# Reading an antibody interface with Amet_2739

The target is Amet_2739, a UPF0102 family protein from Eubacteriales. The site of interest spans one face of a helix, the loop that follows it and the strand beyond.

Target sequence: MSKSLGELGERIIGQYLEKKGYRLIETNYRTKLGEIDIIAYKGTIIAFVEVKTRRSQSYGMPCEAVNWQKQQRLHRVASHYIARKGLINYDFRFDVAEVIIGKEKKIHYINNAF

The binder is an antibody Fv with a heavy chain (HC) and a light chain (LC).

Starting sequences: VH: QVQLQQSDAELVKPGASVKISCKASGYTFTSSIMHWAKQKPEQGLEWIGYIIPFNGVTKYNEKFKGKATLTADKSSSTAYMQLNSLTSEDSAVYFCKRAPRGHWGQGTTLTVSS VL: DIQMTQSPASLSVSVGETVTITCRASENIYKYLAWYQQKQGKSPQLLVYAASNLADGVPSRFSGSGSGTQYSLKINSLQSEDFGSYYCQHDFGDSLTFGGGTRLEIK

Structure prediction before any mutation:
Amino acid sequence: MSKSLGELGERIIGQYLEKKGYRLIETNYRTKLGEIDIIAYKGTIIAFVEVKTRRSQSYGMPCEAVNWQKQQRLHRVASHYIARKGLINYDFRFDVAEVIIGKEKKIHYINNAF
Amino acid sequence: QVQLQQSDAELVKPGASVKISCKASGYTFTSSIMHWAKQKPEQGLEWIGYIIPFNGVTKYNEKFKGKATLTADKSSSTAYMQLNSLTSEDSAVYFCKRAPRGHWGQGTTLTVSS
Amino acid sequence: DIQMTQSPASLSVSVGETVTITCRASENIYKYLAWYQQKQGKSPQLLVYAASNLADGVPSRFSGSGSGTQYSLKINSLQSEDFGSYYCQHDFGDSLTFGGGTRLEIK
Repeated sequence: MSKSLGELGERIIGQYLEKKGYRLIETNYRTKLGEIDIIAYKGTIIAFVEVKTRRSQSYGMPCEAVNWQKQQRLHRVASHYIARKGLINYDFRFDVAEVIIGKEKKIHYINNAF
Repeated sequence: QVQLQQSDAELVKPGASVKISCKASGYTFTSSIMHWAKQKPEQGLEWIGYIIPFNGVTKYNEKFKGKATLTADKSSSTAYMQLNSLTSEDSAVYFCKRAPRGHWGQGTTLTVSS
Repeated sequence: DIQMTQSPASLSVSVGETVTITCRASENIYKYLAWYQQKQGKSPQLLVYAASNLADGVPSRFSGSGSGTQYSLKINSLQSEDFGSYYCQHDFGDSLTFGGGTRLEIK
């Protein structure tokens, strides 16, 4: 997957979240512990979003689950972010978003994926 | 419909340990930080610490380091607080509190009596 | 640590009076302040969050205000069910601290 395709997918999901009333706090949040693609909030909910982007040339395949090792890294980065930013009075959600880019864009967004 | 059901009152001897439970329902247990507080009779509320249930990360008020140990069991949606080396100064009502919006357990009365 | 100084410690007032309870934080808490009411023998109940927002079901005679280090809870036209204890709480900056409390008693 090229870097530009992943950046496009993250931009698409960012806009999708904004249309749903979320405010984007961070994009491509990087630490020595790992990365989170999008951090967004709405009301009392902070969503930590993993974005998967692919092209489809035929009927789409099922979205891959985030493997256990990746989930652990996301949890570590998220808890570090929570502590650093003092976000101790929020709800947290770990979401997965798949963007399939072909003739039309398709978004498959999963709340509380893990 | 958020409910935090705490374990029953405890009467214990000095020097013992106790483990207080807080069973959560009506929300996704791993999505919210759980706080604990102490209230002695005719005194105010004192923050003990918090636990982040999705990975077990804790933070303690310095006053309670070594006194309290916070844990969480995701499979039973239950948070625990263990209090060690009990003295009469530990006699109090103990509350669990969900972030956000201040949902509280009913309180657990601990009496430490020689 | 951010310290919360709540005053007064107690009040003796009559039904129908207006009361103001204050909290001072030792540093800016950016409106990360809540007010709780606690009846004897019960858990605290949320009245106000984010300094000025009334929680669901709270009567409009309650109001919160403030910013920076200074915050207030006002109760207009006190009712008999309003007697009890009141606490402020901050949750700014990865810690949580309660004010010392205010006991509101019937005169």

Numbering is sequential along each chain. Binder residues carry HC or LC, and residues without a prefix belong to the target. Structures and outcomes alike come from a model that predicts and scores the interface, not from experiments. Each round alters the running best and is compared with it.

## Around the target strand

Round 1 makes HC P100Y, which is far inferior to the starting design by the score. HC Pro100, in CDR3, rests against Thr44, Asn89, Tyr90 and Asp91, where the target's loop becomes a strand. With tyrosine there, the model cannot place the antibody reliably. A large aromatic ring may not fit this spot, and the change is dropped.

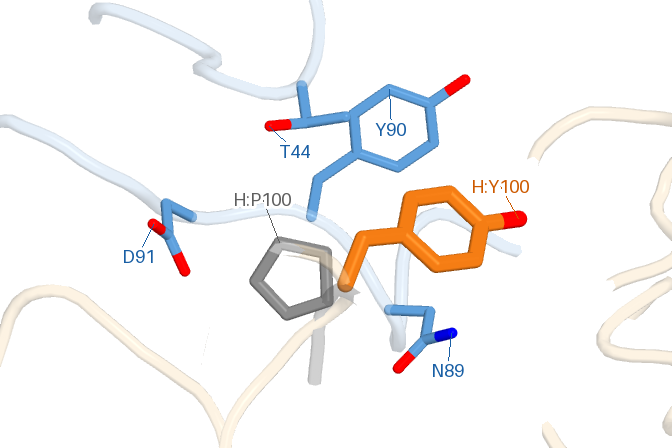
HC P100Y beside Thr44, Asn89, Tyr90 and Asp91, with the old side chain in gray, the new one in orange and target residues in blue. Throughout, dashed lines are the polar contacts of just the one model drawn; the discussion ignores those that don't recur across predictions.

In round 2, HC A99G is also far inferior by the score. HC Ala99 lies against Asn89, whereas the glycine variant has no dependable predicted arrangement. Glycine removes a methyl group and frees the backbone, so lost packing and a looser CDR3 are both plausible causes. Alanine stays.

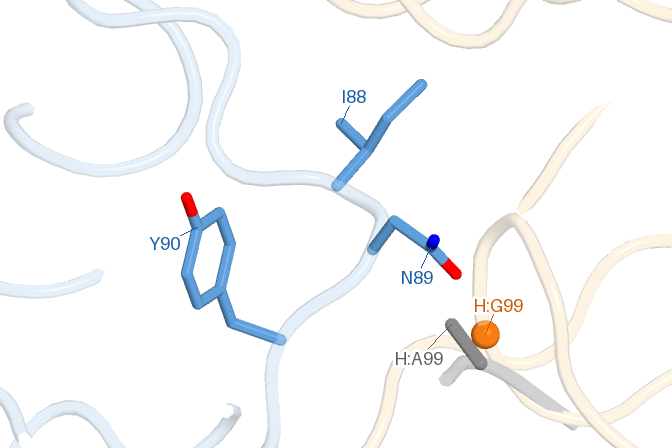
HC A99G, overlaid on the earlier design's pose, near Ile88, Asn89 and Tyr90.

Round 3 combines HC S32R + HC P100F, and by the score the pair is far inferior. HC Ser32, in CDR1, originally hydrogen-bonds to Asp91, which HC Pro100 also touches. Arginine could in principle pair with that aspartate, but no trustworthy complex emerges. Two bulky side chains may crowd the same corner, although their effects cannot be separated. Neither is kept.

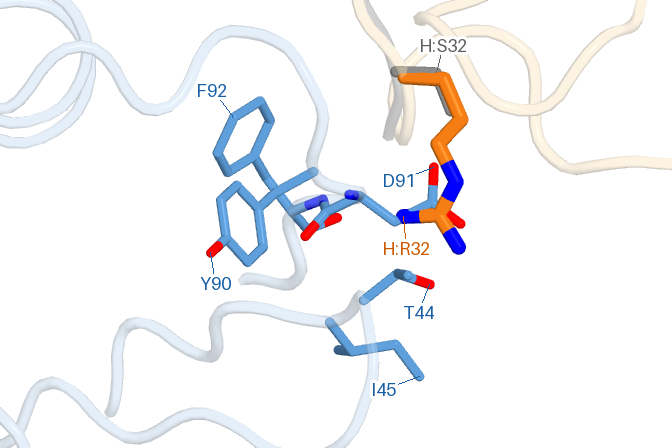
HC S32R, overlaid on the earlier design's pose, with Thr44, Ile45, Tyr90, Asp91 and Phe92.

HC S32D + HC F54Y, in round 4, proves far inferior by the score, so the starting design remains the running best. The first change puts a negative charge where serine bonded to the negative Asp91. The second adds a hydroxyl to HC Phe54, a CDR2 ring lodged among His75, Ser79, Ile82, Phe92 and Phe94. The variant's placement is uncertain; charge repulsion or burial of a polar group could be responsible.

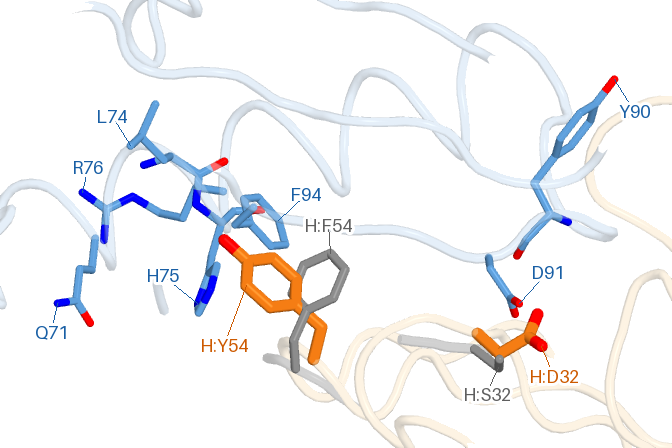
HC S32D + HC F54Y, overlaid on the earlier design's pose, with target residues including His75, Tyr90, Asp91 and Phe94.

## The target loop and its neighbors

Round 5 introduces HC P53L + LC D91E, a pair that is superior by the score and becomes the running best. LC Asp91 touches Ile88 and Asn89 and hydrogen-bonds to the latter; the longer glutamate keeps the interactions with Asn89 only. HC position 53 has no lasting target contact as either proline or leucine.

Its neighbors do gain contacts: HC Ile52 with Ile82, HC Phe54 with Ala78, and HC Val57 with Ser79. Meanwhile HC Ser32 loses its bond to the target's Asp91. Replacing proline may let HC CDR2 settle against the helix, but neither change can be credited alone.

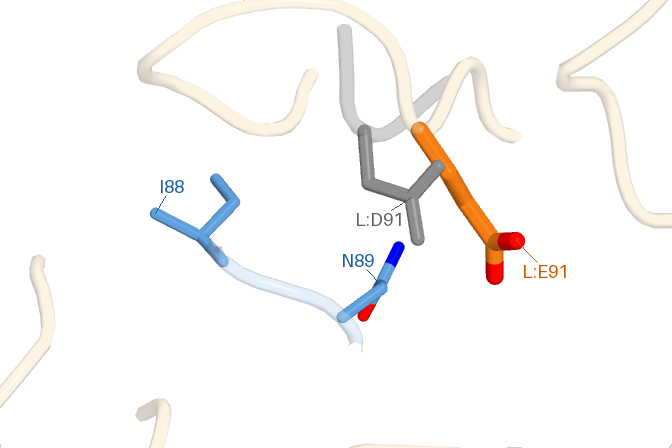
LC D91E next to Ile88 and Asn89.

With HC S31D + LC L96I, round 6 gives a design far inferior by the score. In the running best, HC Ser31 makes a backbone-to-backbone hydrogen bond with Phe92, and LC Leu96 leans on Ile88. The model finds no convincing placement for the variant. A backbone bond needs no particular side chain, but added negative charge near the target's Asp91, or altered branching beside Ile88, might disturb the fit. Both changes are discarded.

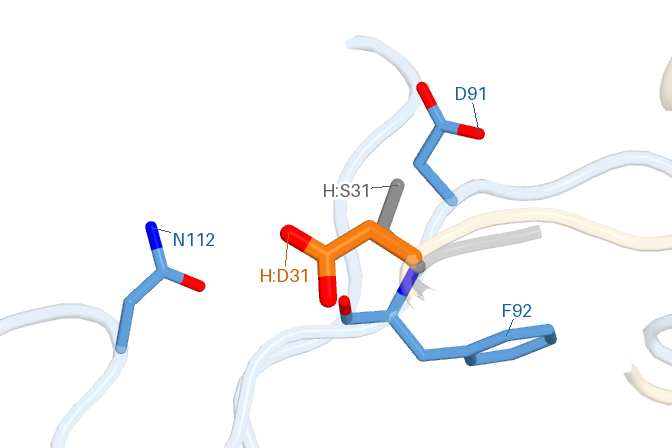
HC S31D, overlaid on the earlier design's pose, near Asp91, Phe92 and Asn112.

## HC CDR2 against the helix

Round 7 tries HC V57A, which is inferior by the score. Valine sits against Ser79, while the shorter alanine only grazes it, and HC Asn55 loses its hydrogen bond to the His75 backbone. The valine, which is retained, probably helps brace this part of the loop.

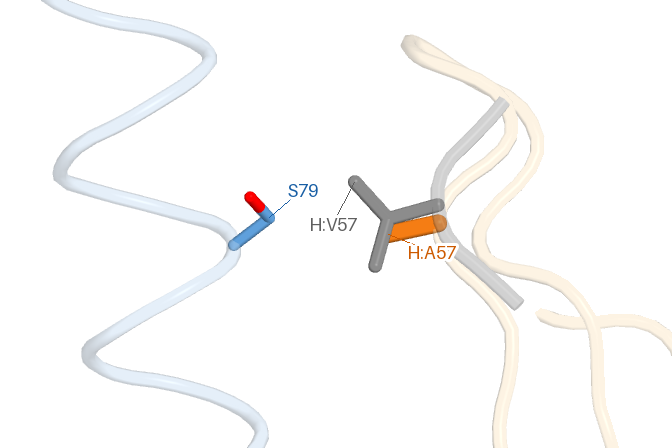
HC V57A beside Ser79.

Round 8 brings HC F54I, far inferior by the score. Phenylalanine spans helix and strand, reaching His75, Ala78, Ser79, Ile82, Phe92 and Phe94; isoleucine reaches only His75 and Phe92. The losses spread, as HC Ile33 leaves Phe92, HC Val57 leaves Ser79, and HC Asn55 gives up its bond to His75. Hydrophobicity alone seems insufficient here, with the pocket apparently suited to a broad, flat ring. Phenylalanine stays.

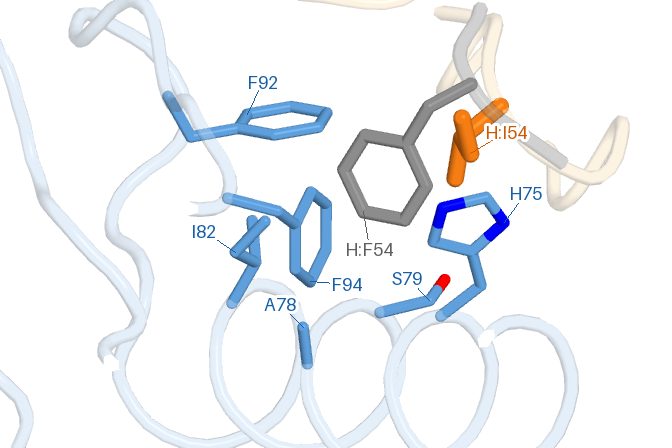
HC F54I among His75, Ala78, Ser79, Ile82, Phe92 and Phe94.

## Beside Tyr90 and Asp91

In round 9 the change is HC S32I, and the result is far inferior by the score. The serine now only brushes Tyr90 and Asp91, yet isoleucine leaves the complex without a reliable predicted structure and is rejected. Arginine, aspartate and isoleucine are all larger than serine, which suggests limited room, though only this round tests the position alone.

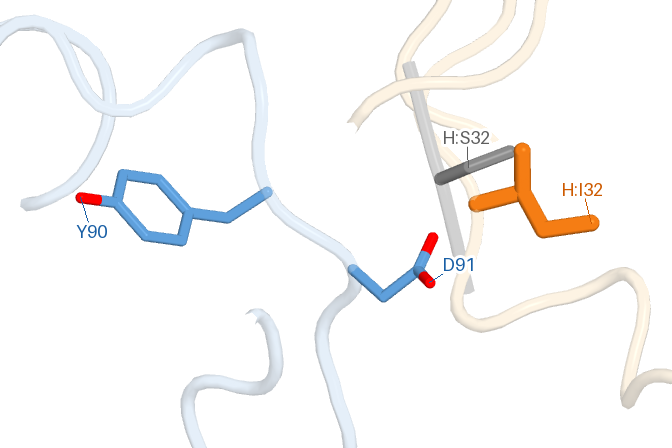
HC S32I near Tyr90 and Asp91.

Round 10 makes HC P100V, which is superior by the score and is carried forward. At this stage proline contacts Thr44 and Asp91; valine holds both and adds Tyr90. Set beside the tyrosine and phenylalanine variants, this suggests a space that a compact, branched side chain fills and an aromatic ring overfills.

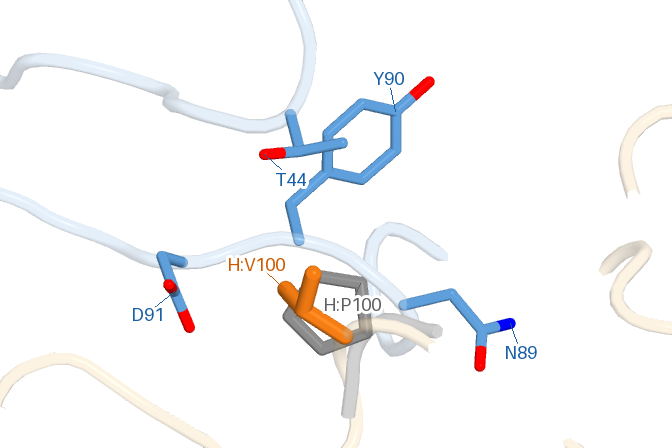
HC P100V with Thr44, Asn89, Tyr90 and Asp91.

## Along the helix, from His75 to Ala83

HC N55Y + LC G93N, the pair in round 11, is far inferior by the score. HC Asn55 hydrogen-bonds to Ser79 and the His75 backbone, and tyrosine trades those bonds for packing against His75, Arg76 and Ser79. LC Gly93 skims Gly86 and Ile88, whereas asparagine makes no persistent contact. HC Phe54 also parts from Ser79, and LC Asp94 from Ala83. The lost hydrogen bonds are a likely cost, and the pair is dropped.

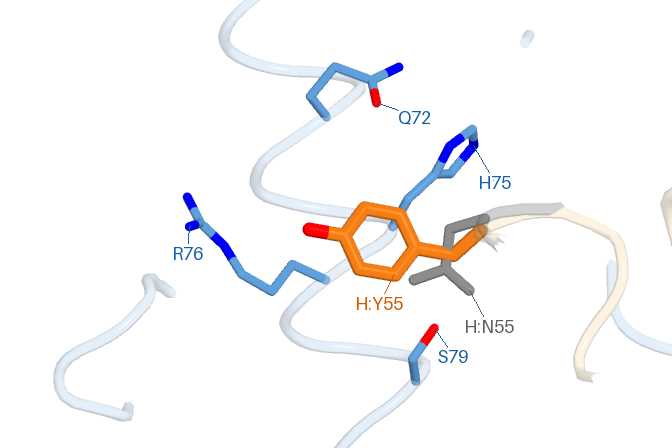
HC N55Y beside Gln72, His75, Arg76 and Ser79.

Round 12 tests HC N55Y + LC S95I, and by the score it too is far inferior. Tyrosine packs as before and now hydrogen-bonds to Arg76, but the asparagine's bonds are still missing. LC Ile95 lacks the serine's faint contact with Ile88, and LC Asp94 again leaves Ala83. Two rejected pairs sharing one change cast suspicion on the tyrosine without isolating it.

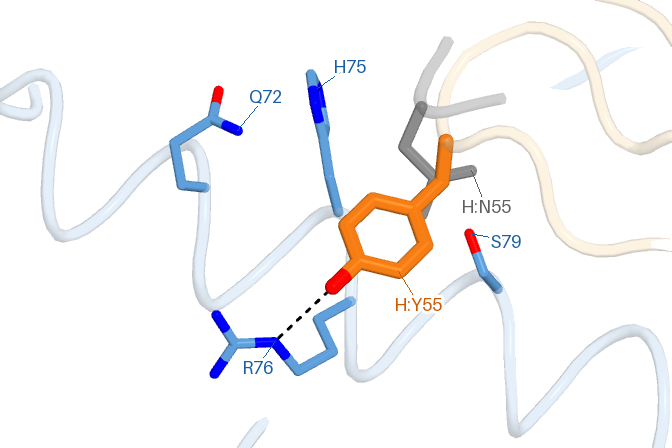
HC N55Y in round 12, with Gln72, His75, Arg76 and Ser79.

Round 13 makes LC Y32R + LC D94N, and the design is superior by the score, becoming the running best. LC Tyr32 lightly touches Tyr90, while arginine has similarly light contact with Gly86, Asn89 and Tyr90. LC position 94 rests on Ala83 both before and after, and HC Asn55 gains packing against His75. Both changes make the binder's net charge more positive, and a neutral amide may suit the nonpolar Ala83 better, but the contacts do not clearly explain the gain.

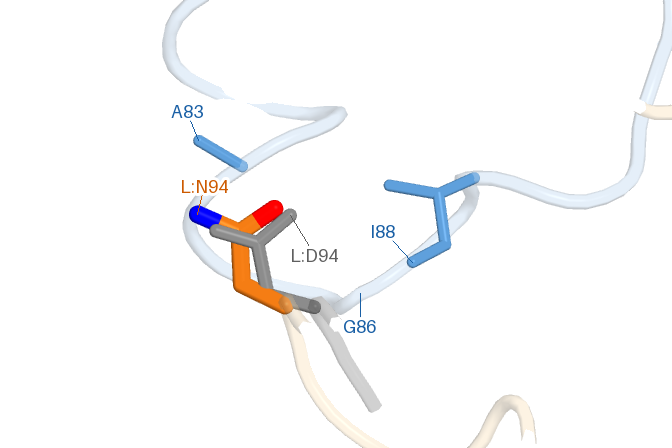
LC D94N near Ala83, Gly86 and Ile88.

HC N55F stands alone in round 14 and is far inferior by the score. The ring meets His75, Ser79, Phe92 and Phe94 but cannot supply the amide's hydrogen bonds. Around it, HC Ile52 gains Phe92 and loses Ser79, HC Ile33 loses Phe92, and HC Phe54 loses Ala78. Extra nonpolar surface appears a poor exchange for well-placed polar bonds, particularly when it displaces neighbors. Asparagine is kept.

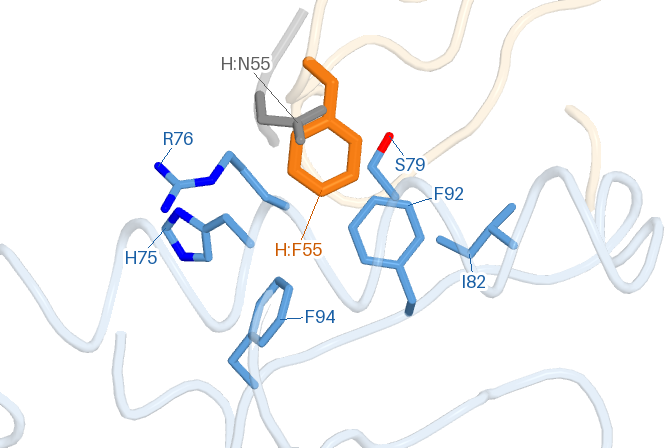
HC N55F among His75, Arg76, Ser79, Ile82, Phe92 and Phe94.

## Polar contacts at Asp91 and Ser79

Round 15, HC R98K + LC R32I, comes out about level by the score, leaving the running best unchanged. Lysine preserves the salt bridge that HC Arg98 makes with Asp91, and isoleucine gives up the glancing contacts of LC Arg32. HC His35 loses its packing on Ile88 and its hydrogen bond to that residue's backbone, and HC Ala99 leaves Asn89. Either positive side chain seems able to serve Asp91; why the other losses cost so little is unclear.

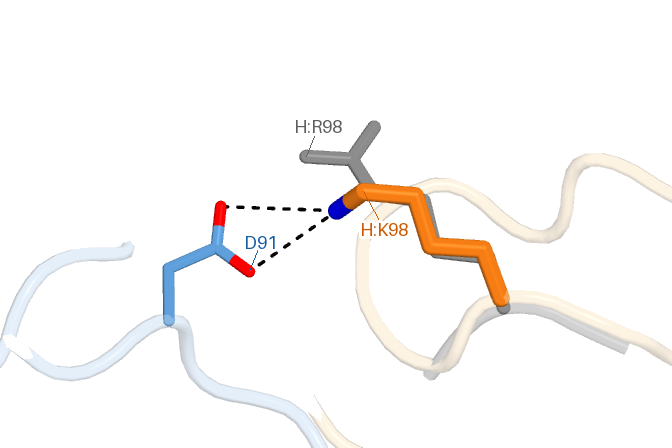
HC R98K opposite the target's Asp91.

In round 16, HC Y50S + HC N55D is inferior by the score and is not adopted. HC Tyr50 lies against Ile88, which serine does not reach. HC Asp55 keeps the bond to Ser79 but loses both the packing and the backbone bond at His75, plausibly because a carboxylate cannot donate a hydrogen bond as an amide can. A new bond from LC Asn94 to the Ala83 backbone does not make up the difference, and either change could be the cause.

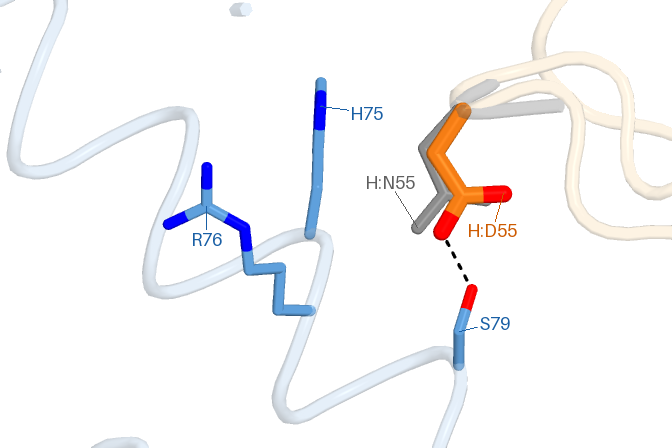
HC N55D beside His75, Arg76 and Ser79.

## What the site asks of a binder

The overall best is the design from round 13, far superior to the start by the score. It carries HC P53L + HC P100V + LC Y32R + LC D91E + LC D94N, of which only HC P100V is tested alone.

Final sequences: VH: QVQLQQSDAELVKPGASVKISCKASGYTFTSSIMHWAKQKPEQGLEWIGYIILFNGVTKYNEKFKGKATLTADKSSSTAYMQLNSLTSEDSAVYFCKRAVRGHWGQGTTLTVSS VL: DIQMTQSPASLSVSVGETVTITCRASENIYKRLAWYQQKQGKSPQLLVYAASNLADGVPSRFSGSGSGTQYSLKINSLQSEDFGSYYCQHEFGNSLTFGGGTRLEIK

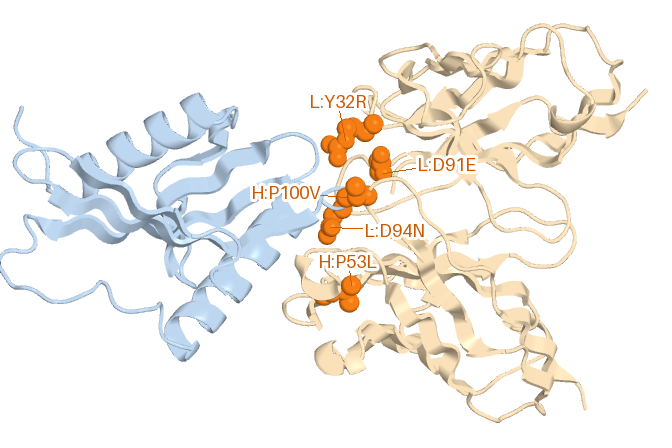
The whole final complex, with the target in pale blue, the binder in pale orange and side chains that differ from the start as orange spheres.

At the helix, the predictions favor phenylalanine at HC position 54 to bridge across to the strand, asparagine at HC 55 to hydrogen-bond with His75 and Ser79, and valine over alanine at HC 57. At the loop, the favored design surrounds Ile88 with HC Ile33, HC His35, HC Tyr50 and LC Leu96, while HC Ala99 and LC Glu91 meet Asn89. At the strand, it has a backbone bond from HC Ser31 to Phe92, a positive side chain at HC 98 for Asp91, and a compact hydrophobic one at HC 100.

The predictions disfavor aromatic rings at HC 55 and HC 100, isoleucine at HC 54, glycine at HC 99 and added bulk at HC 32. Acidic residues in HC CDR1 also look unwise, though that evidence comes from paired changes. Overall, the modelled site favors closely fitting side chains that preserve the HC CDR2 hydrogen bonds over larger ones that simply touch more of the target.